# A nanobody against a Trichostrongylus colubriformis C-type lectin domain-containing protein

Target sequence: MLKTSLIFLAMVIISAPGSKGAGTYVAYRKRLTWDQARDFCMEHESHLPVIRSEEENNRVYEFAKKAFAHDNPHFFWIGLRRSGSSWKWVDDSVPTYTKWALNQPDNYRNNENCVHMFLKNADRHWNDHPCNFKSFFVCQNYA

Starting nanobody, numbered sequentially along the chain: DVQLQASGGGSVQAGGSLRLSCVASQNFNKRFFQGWYRQVPGSQRERVALIMGKYHSLAGSVEGRFTISRDNAKNSIYLQMNNLKPEDSAVYYCRAMYPGSYWGQGTQVTVSS

Predicted starting complex, target first:
Amino acid sequence: MLKTSLIFLAMVIISAPGSKGAGTYVAYRKRLTWDQARDFCMEHESHLPVIRSEEENNRVYEFAKKAFAHDNPHFFWIGLRRSGSSWKWVDDSVPTYTKWALNQPDNYRNNENCVHMFLKNADRHWNDHPCNFKSFFVCQNYA
Amino acid sequence: DVQLQASGGGSVQAGGSLRLSCVASQNFNKRFFQGWYRQVPGSQRERVALIMGKYHSLAGSVEGRFTISRDNAKNSIYLQMNNLKPEDSAVYYCRAMYPGSYWGQGTQVTVSS
Repeated sequence: MLKTSLIFLAMVIISAPGSKGAGTYVAYRKRLTWDQARDFCMEHESHLPVIRSEEENNRVYEFAKKAFAHDNPHFFWIGLRRSGSSWKWVDDSVPTYTKWALNQPDNYRNNENCVHMFLKNADRHWNDHPCNFKSFFVCQNYA
Repeated sequence: DVQLQASGGGSVQAGGSLRLSCVASQNFNKRFFQGWYRQVPGSQRERVALIMGKYHSLAGSVEGRFTISRDNAKNSIYLQMNNLKPEDSAVYYCRAMYPGSYWGQGTQVTVSS
């Protein structure tokens, strides 16, 4: 049924700042805390991934899996974190679609939990994680 | 279409302050970033400040001196510019994304030594 491979071509660009291609995402092979990764994306007129559908979740996952194939990390940051008693995307919207891994979020409660997407084990599912952990990340562009 | 109206520019002595305002013709979509750029004749337009949700980013050259903010009730973003320097002289443009990129007309800032 899907007639297009999403029209969208994923581009992988190693450590190049401000790179924009035909795709919506740029992967960075550097490990940053969630806050550092957020700021990095903003400095490049982009943001950590905001995911509003299963299709978008799969698109981000497939991009990241290909981009990080040689590094083979367990997970990478996405643009969701706890804000008070709720979860908020980096654009301050509340999630309407979620892909939490089994028993997640488990919320052992320190209001600063950040969210990553698994590339292994519970692949393409989400988990809450300490925000100060350094991980690979993807920035999402508006093009 | 979103129409943006920038204002608040003017002439000021070095060390002074100005506040730029940008009013949108419809509600800003907080899912996308908005911001301020500036341009000196003969140069490329440079990013000054961006805001998305509750997060912001400032160019290194203005960090500690400029502040960006948003007032959704007034469909406005602001750039508070303190401790202005002659090198801050430029035409300042506001920008909003959704789903494209929209620019306001520029407002001139001139800082004399």

All structures and binding effects described here were computed, and none was measured.

## CDR2 and the target helix

Trial 1 made the replacements S57K in CDR2 and Y98G in CDR3. Binder S57 lay against target M42, while Y98 had no steady partner. The pair was predicted to improve binding and became the current lead. K57 kept the M42 contact and added a salt bridge to target E43, and binder F32 gained contacts with target H47, V50 and D91. A positive charge plausibly suited this acidic helix, although Y98G may have contributed.

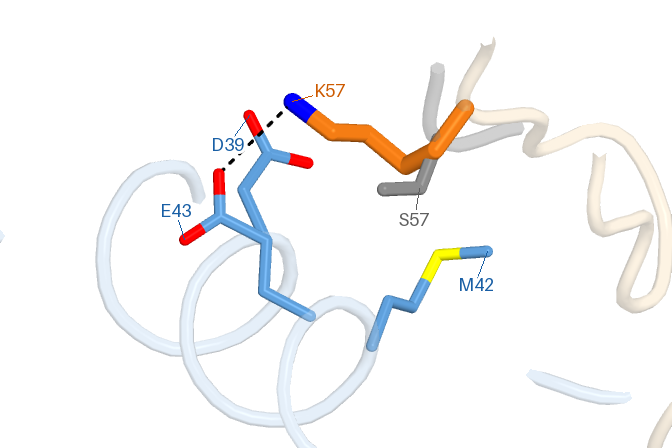
S57K is shown near target D39, M42 and E43, with the old side chain gray, the new one orange and target residues blue. Only one of the repeated predictions is pictured each time, with dashes for its possible hydrogen bonds; some don't hold up in repeat predictions, and the text doesn't count them.

Trial 2 combined G53E and K57R in CDR2. Binder G53 grazed target V90, D91 and D92, and K57 held its new salt bridge. This variant was predicted to bind far worse, and it could not be placed reliably on the target. Arginine preserved the charge, so I suspected the glutamate, which would bring bulk and negative charge close to two aspartates.

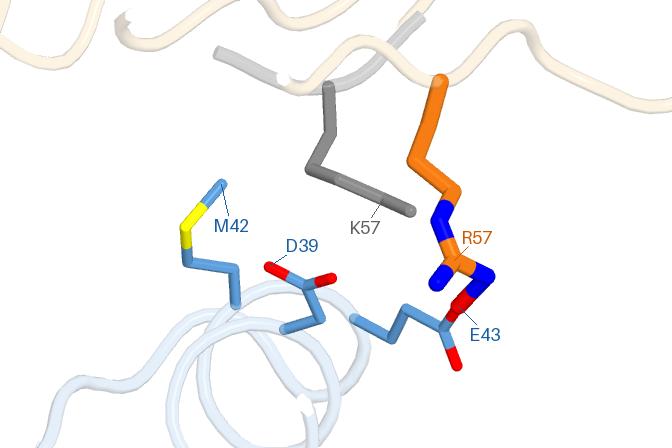
K57R is shown with target D39, M42 and E43.

## CDR1 and CDR2 around target H47

Trial 3 introduced F32I and F33A in CDR1 and M52Q in CDR2. Binder F32 touched target H47, V50, D91 and Y142; F33 covered M42, E45, S46 and H47; and M52 rested against M42, H47 and V90. Together they were predicted to impair binding severely, leaving no trustworthy model of the complex. Changing all these residues around H47 at once probably removed too much nonpolar surface.

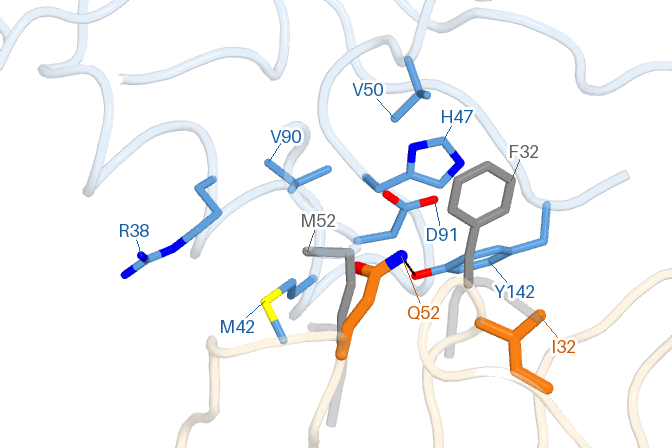
M52Q and F32I appear with target R38, M42, H47, V50, V90, D91 and Y142.

Trial 4 repeated F32I and M52Q, at the same sites around target H47, but retained binder F33. It was predicted to bind worse than the current lead, though less drastically than trial 3, so F33A had been costly in that setting. I32 reached only target Y142. Q52 lost target V90 and formed hydrogen bonds to Y142 and the S46 backbone, which apparently did not repay the lost packing.

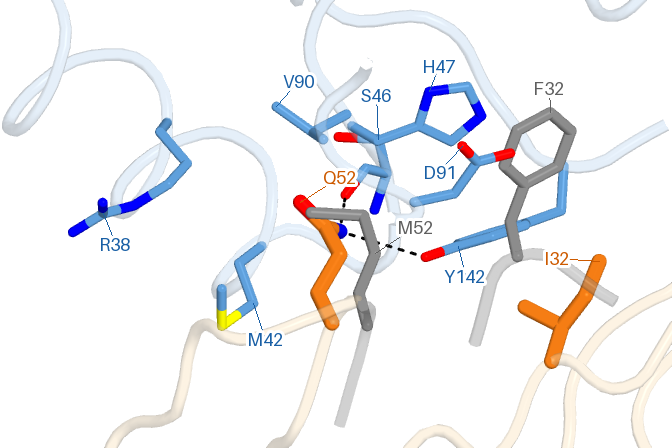
M52Q and F32I appear with target R38, M42, S46, H47, V90, D91 and Y142.

## The surface from target R38 to D92

Trial 5 paired Y55W in CDR2 with G100T in CDR3. Binder Y55 nestled against target W34, R38, M42 and V90, whereas G100 made no lasting contact. The replacements were predicted to impair binding greatly, and no dependable pose emerged. Tryptophan may have been too large, or threonine may have restricted a backbone that needed glycine's flexibility.

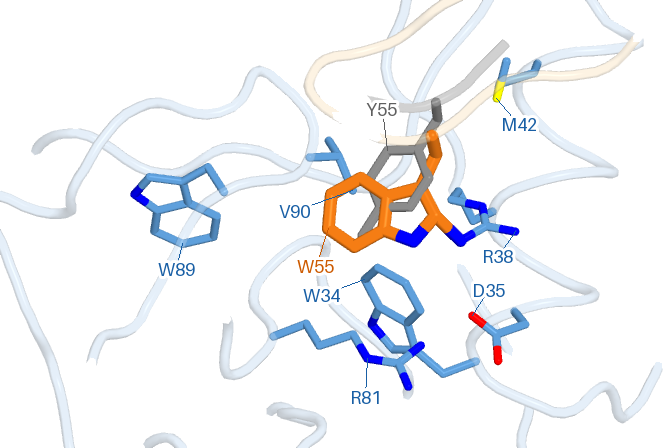
Y55W is shown among target W34, D35, R38, M42, R81, W89 and V90.

In trial 6, F32Y, G53F and G98P altered all three CDRs. Binder F32 sat against target H47, V50, D91 and Y142, G53 skimmed V90 through D92, and G98 brushed Y142. The design was predicted to bind much worse, with its placement unresolved. As in trial 2, a large residue at binder position 53 may have lacked room, but the added hydroxyl or the rigid proline could also have interfered.

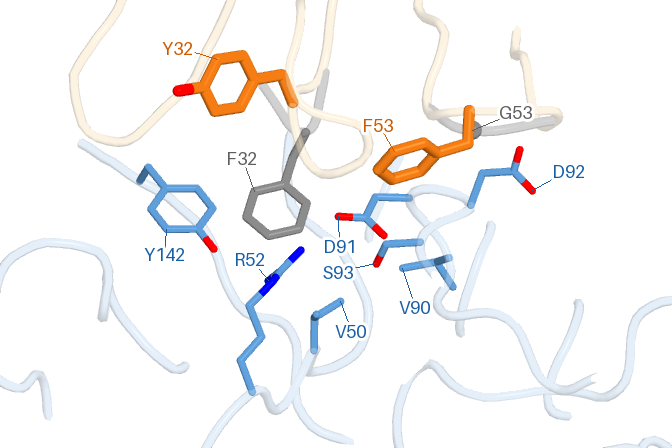
F32Y and G53F, overlaid on the earlier design's pose, are shown with target V50, R52, V90, D91, D92, S93 and Y142.

Trial 7 combined F32I with K54S in CDR2. Binder F32 occupied the patch around target H47 and V50, while K54 only just reached target S83. This variant was predicted to bind better and became the current lead. I32 retained target H47, D91 and Y142, and the S54 backbone formed a hydrogen bond to D92. A smaller residue may have let CDR2 settle closer. Whichever replacement drove the gain, position 32 evidently did not require a ring.

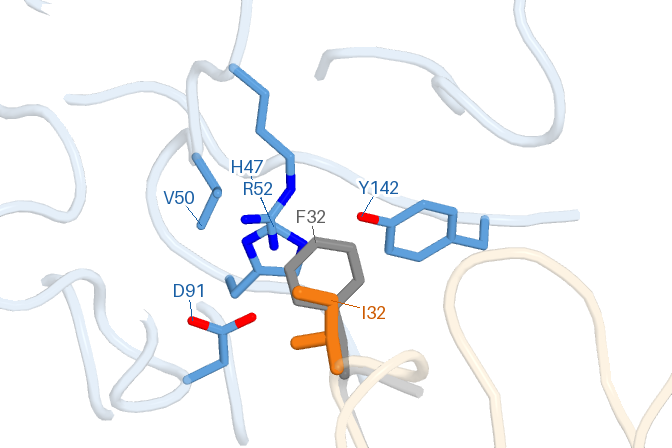
F32I is shown with target H47, V50, R52, D91 and Y142.

## CDR2 over target M42

Trial 8 brought together N29S in CDR1 with M52Q and L58Y in CDR2. Only binder M52 had steady partners, namely target M42, H47 and V90. The set was predicted to impair binding sharply. Q52 bonded to the target S46 backbone, but both it and binder F33 lost H47. Since S29 and Y58 made no stable contacts, disturbed packing around the glutamine seemed the likeliest cause.

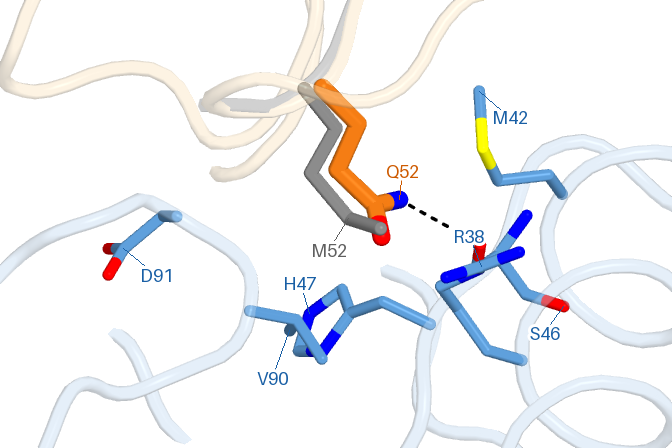
M52Q is shown with target R38, M42, S46, H47, V90 and D91.

Trial 9 tested Y55M and K57E. Binder Y55 spanned target W34, R38, M42 and V90, and K57 paired with E43. The result was predicted to bind far worse. M55 kept only R38 and M42, while E57 set a negative charge beside target E43. Both reduced packing and charge repulsion probably counted against it.

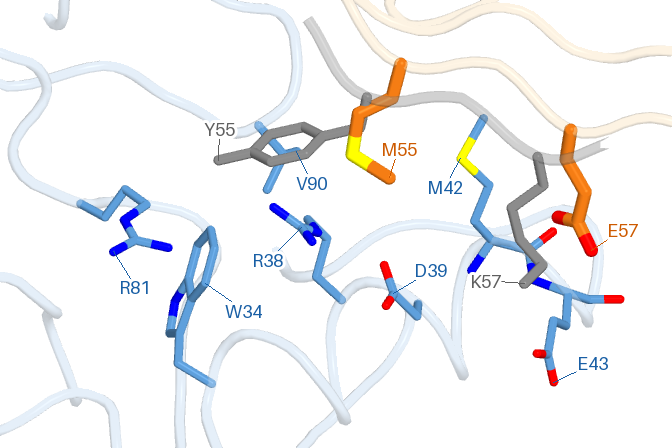
Y55M and K57E appear with target W34, R38, D39, M42, E43, R81 and V90.

Trial 10 made M52Q and L58Y without N29S. Binder M52 again started against target M42, H47 and V90, and L58 had no regular partner. This pair, too, was predicted to impair binding severely, so the loss in trial 8 did not require N29S. The nanobody shifted, and binder I32 lost target H47, D91 and Y142. Q52 made hydrogen bonds to target Y142 and the S46 backbone but left H47 and V90, again suggesting that the site preferred nonpolar packing.

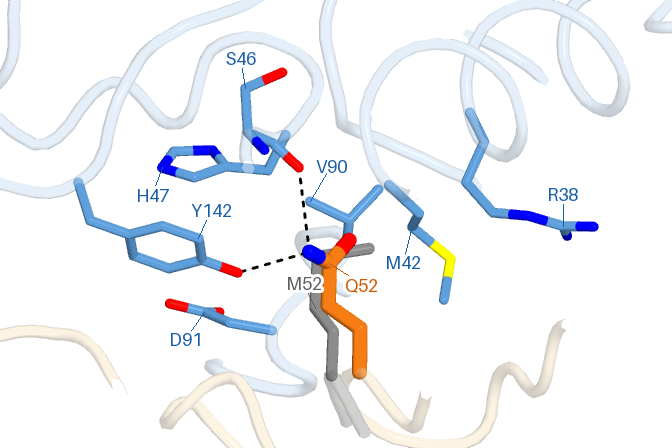
M52Q is shown with target R38, M42, S46, H47, V90, D91 and Y142.

Trial 11 comprised F33V, Y55K and K57R. Binder F33 covered target M42 and E45 through H47, Y55 lay against W34, R38, M42 and V90, and K57 bridged to E43. The variant was predicted to bind worse. R57 formed salt bridges with target D39 and E43, but V33 merely brushed H47, and K55 put a positive charge beside R38. That repulsion and the loss of the tyrosine's packing may have outweighed the added charge pairing.

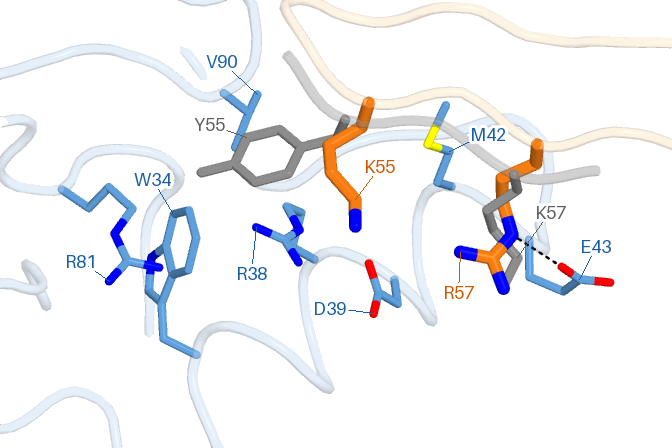
Y55K and K57R appear with target W34, R38, D39, M42, E43, R81 and V90.

Trial 12 coupled R31F in CDR1 with M52Q. Binder R31 had no steady contact in the current lead, while M52 touched target M42, H47 and V90. These replacements were predicted to impair binding. F31 found no partner, and Q52 lost H47. Glutamine at position 52 had now accompanied a decline in several combinations, which implicated it although it was never tested alone.

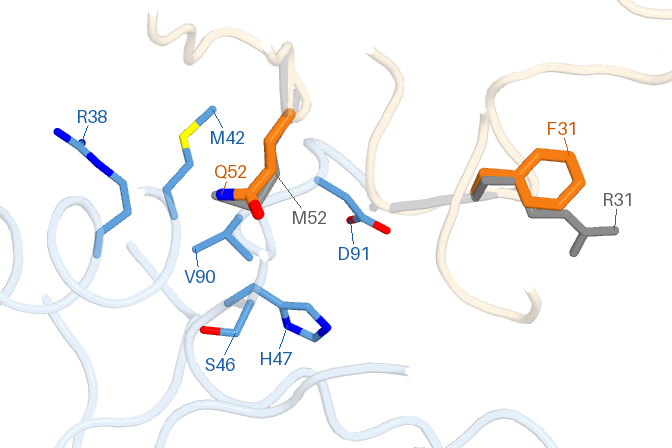
M52Q and R31F appear with target R38, M42, S46, H47, V90 and D91.

## The target's E45 loop and its neighbors

Trial 13 joined F33R to the CDR3 replacements M97K and P99M. Binder F33 lay over target M42 and E45 through H47, M97 touched E45, and P99 met G21 and Y142. The design was predicted to bind far worse. R33 gained a salt bridge to target E45 and a hydrogen bond to the M42 backbone, but K97 and M99 made only glancing contacts, and binder I32 lost its partners. The new polar bonds apparently could not offset looser packing in both CDRs.

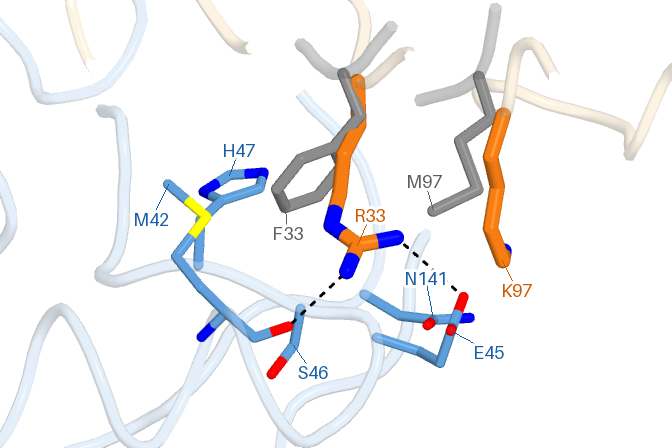
F33R and M97K appear with target M42, E45, S46, H47 and N141.

Trial 14 made I32G, M52G and K57R. Binder I32 touched target H47, D91 and Y142; M52 touched M42, H47 and V90; and K57 paired with E43. The combination was predicted to impair binding greatly. The nanobody shifted, and the glycines scarcely met the target, although R57 bridged to D39 and E43. Stripping out both nonpolar side chains probably cost more than charge pairing could supply.

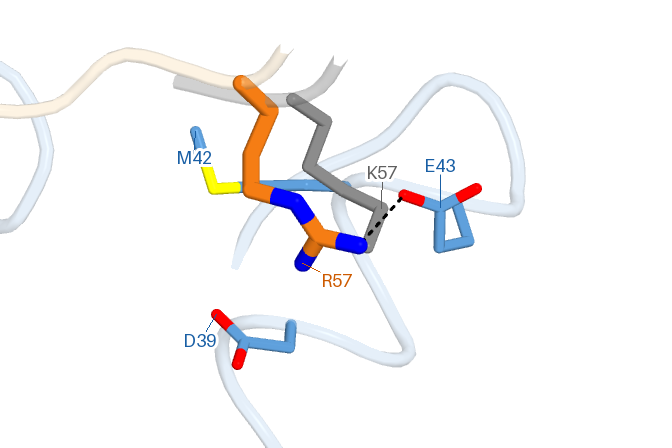
K57R is shown with target D39, M42 and E43.

Trial 15 combined F33A with H56A and L58Y in CDR2. Binder F33 covered target M42 and E45 through H47, H56 grazed M42, and L58 had no steady contact. The variant was predicted to bind better and became the current lead. A33 touched target Y142, while A56 and Y58 had no lasting partners. Binder I32 traded target Y142 for V50, binder M52 gained D91, and framework R47 moved its hydrogen bond from the target E43 backbone to that of M42.

Removing the ring may have let its neighbors reseat, provided M52 was there to hold the site, as it was not in trial 3. The contacts did not reveal what H56A or L58Y contributed.

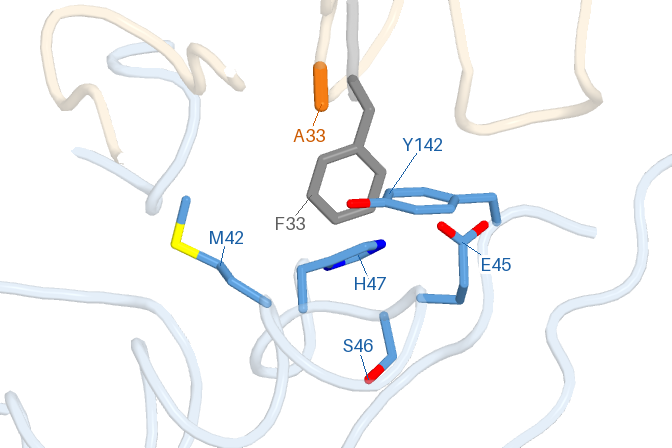
F33A is shown with target M42, E45, S46, H47 and Y142.

Trial 16 made M52A and Y55R in CDR2 and P99G in CDR3. Binder M52 contacted target M42, H47, V90 and D91. Y55 now lay against target R38, D39 and M42, with hydrogen bonds to R38 and D39, and P99 skimmed Y142 and A143. The design was predicted to bind much worse and yielded no credible pose. Alanine probably left a gap, arginine may have repelled R38, and glycine may have loosened CDR3.

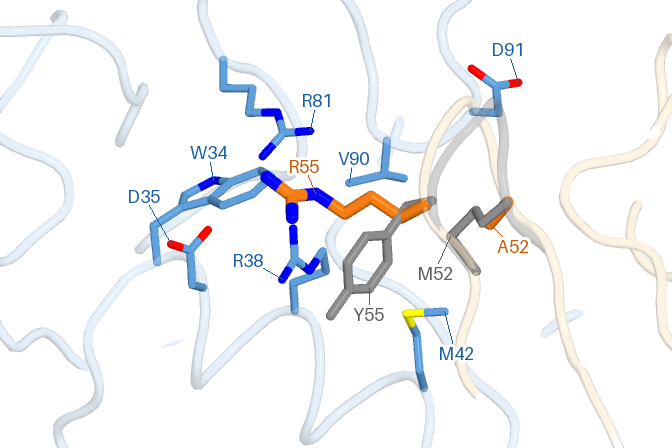
Y55R and M52A, overlaid on the earlier design's pose, are shown with target W34, D35, R38, M42, R81, V90 and D91.

## The interface as a whole

The best design came from trial 15 and carried F32I, F33A, K54S, H56A, S57K, L58Y and Y98G. It was predicted to bind far better than the starting nanobody, with a confidently modelled interface.

Final sequence: DVQLQASGGGSVQAGGSLRLSCVASQNFNKRIAQGWYRQVPGSQRERVALIMGSYAKYAGSVEGRFTISRDNAKNSIYLQMNNLKPEDSAVYYCRAMGPGSYWGQGTQVTVSS

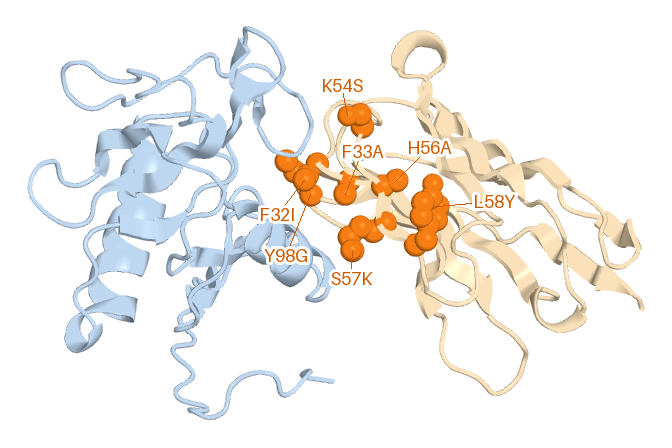
The final complex has the target in pale blue, the binder in pale orange and the side chains that differ from the start as orange spheres.

The predictions favored a nonpolar center, with binder M52 against target M42, H47, V90 and D91, L50 on M42, and I32 against H47, V50 and D91. Around it, binder Y55 offered the R38 and D39 region both a ring and a hydroxyl, and small, polar S54 hydrogen-bonded to target D92. Positive side chains suited the acidic residues: binder K57 ended up paired with target D39, and R95 with E45. Framework R47 bonded to the target M42 backbone, while binder A33, M97 and the G100 backbone met target Y142.

Because replacements always came in groups, the warnings remain inferences. The predictions disfavored a polar or tiny residue at binder position 52, bulk at 53, replacing Y55 (notably with a positive charge beside target R38), and a negative charge at 57. They favored keeping the nonpolar packing intact over trading it for extra hydrogen bonds or salt bridges.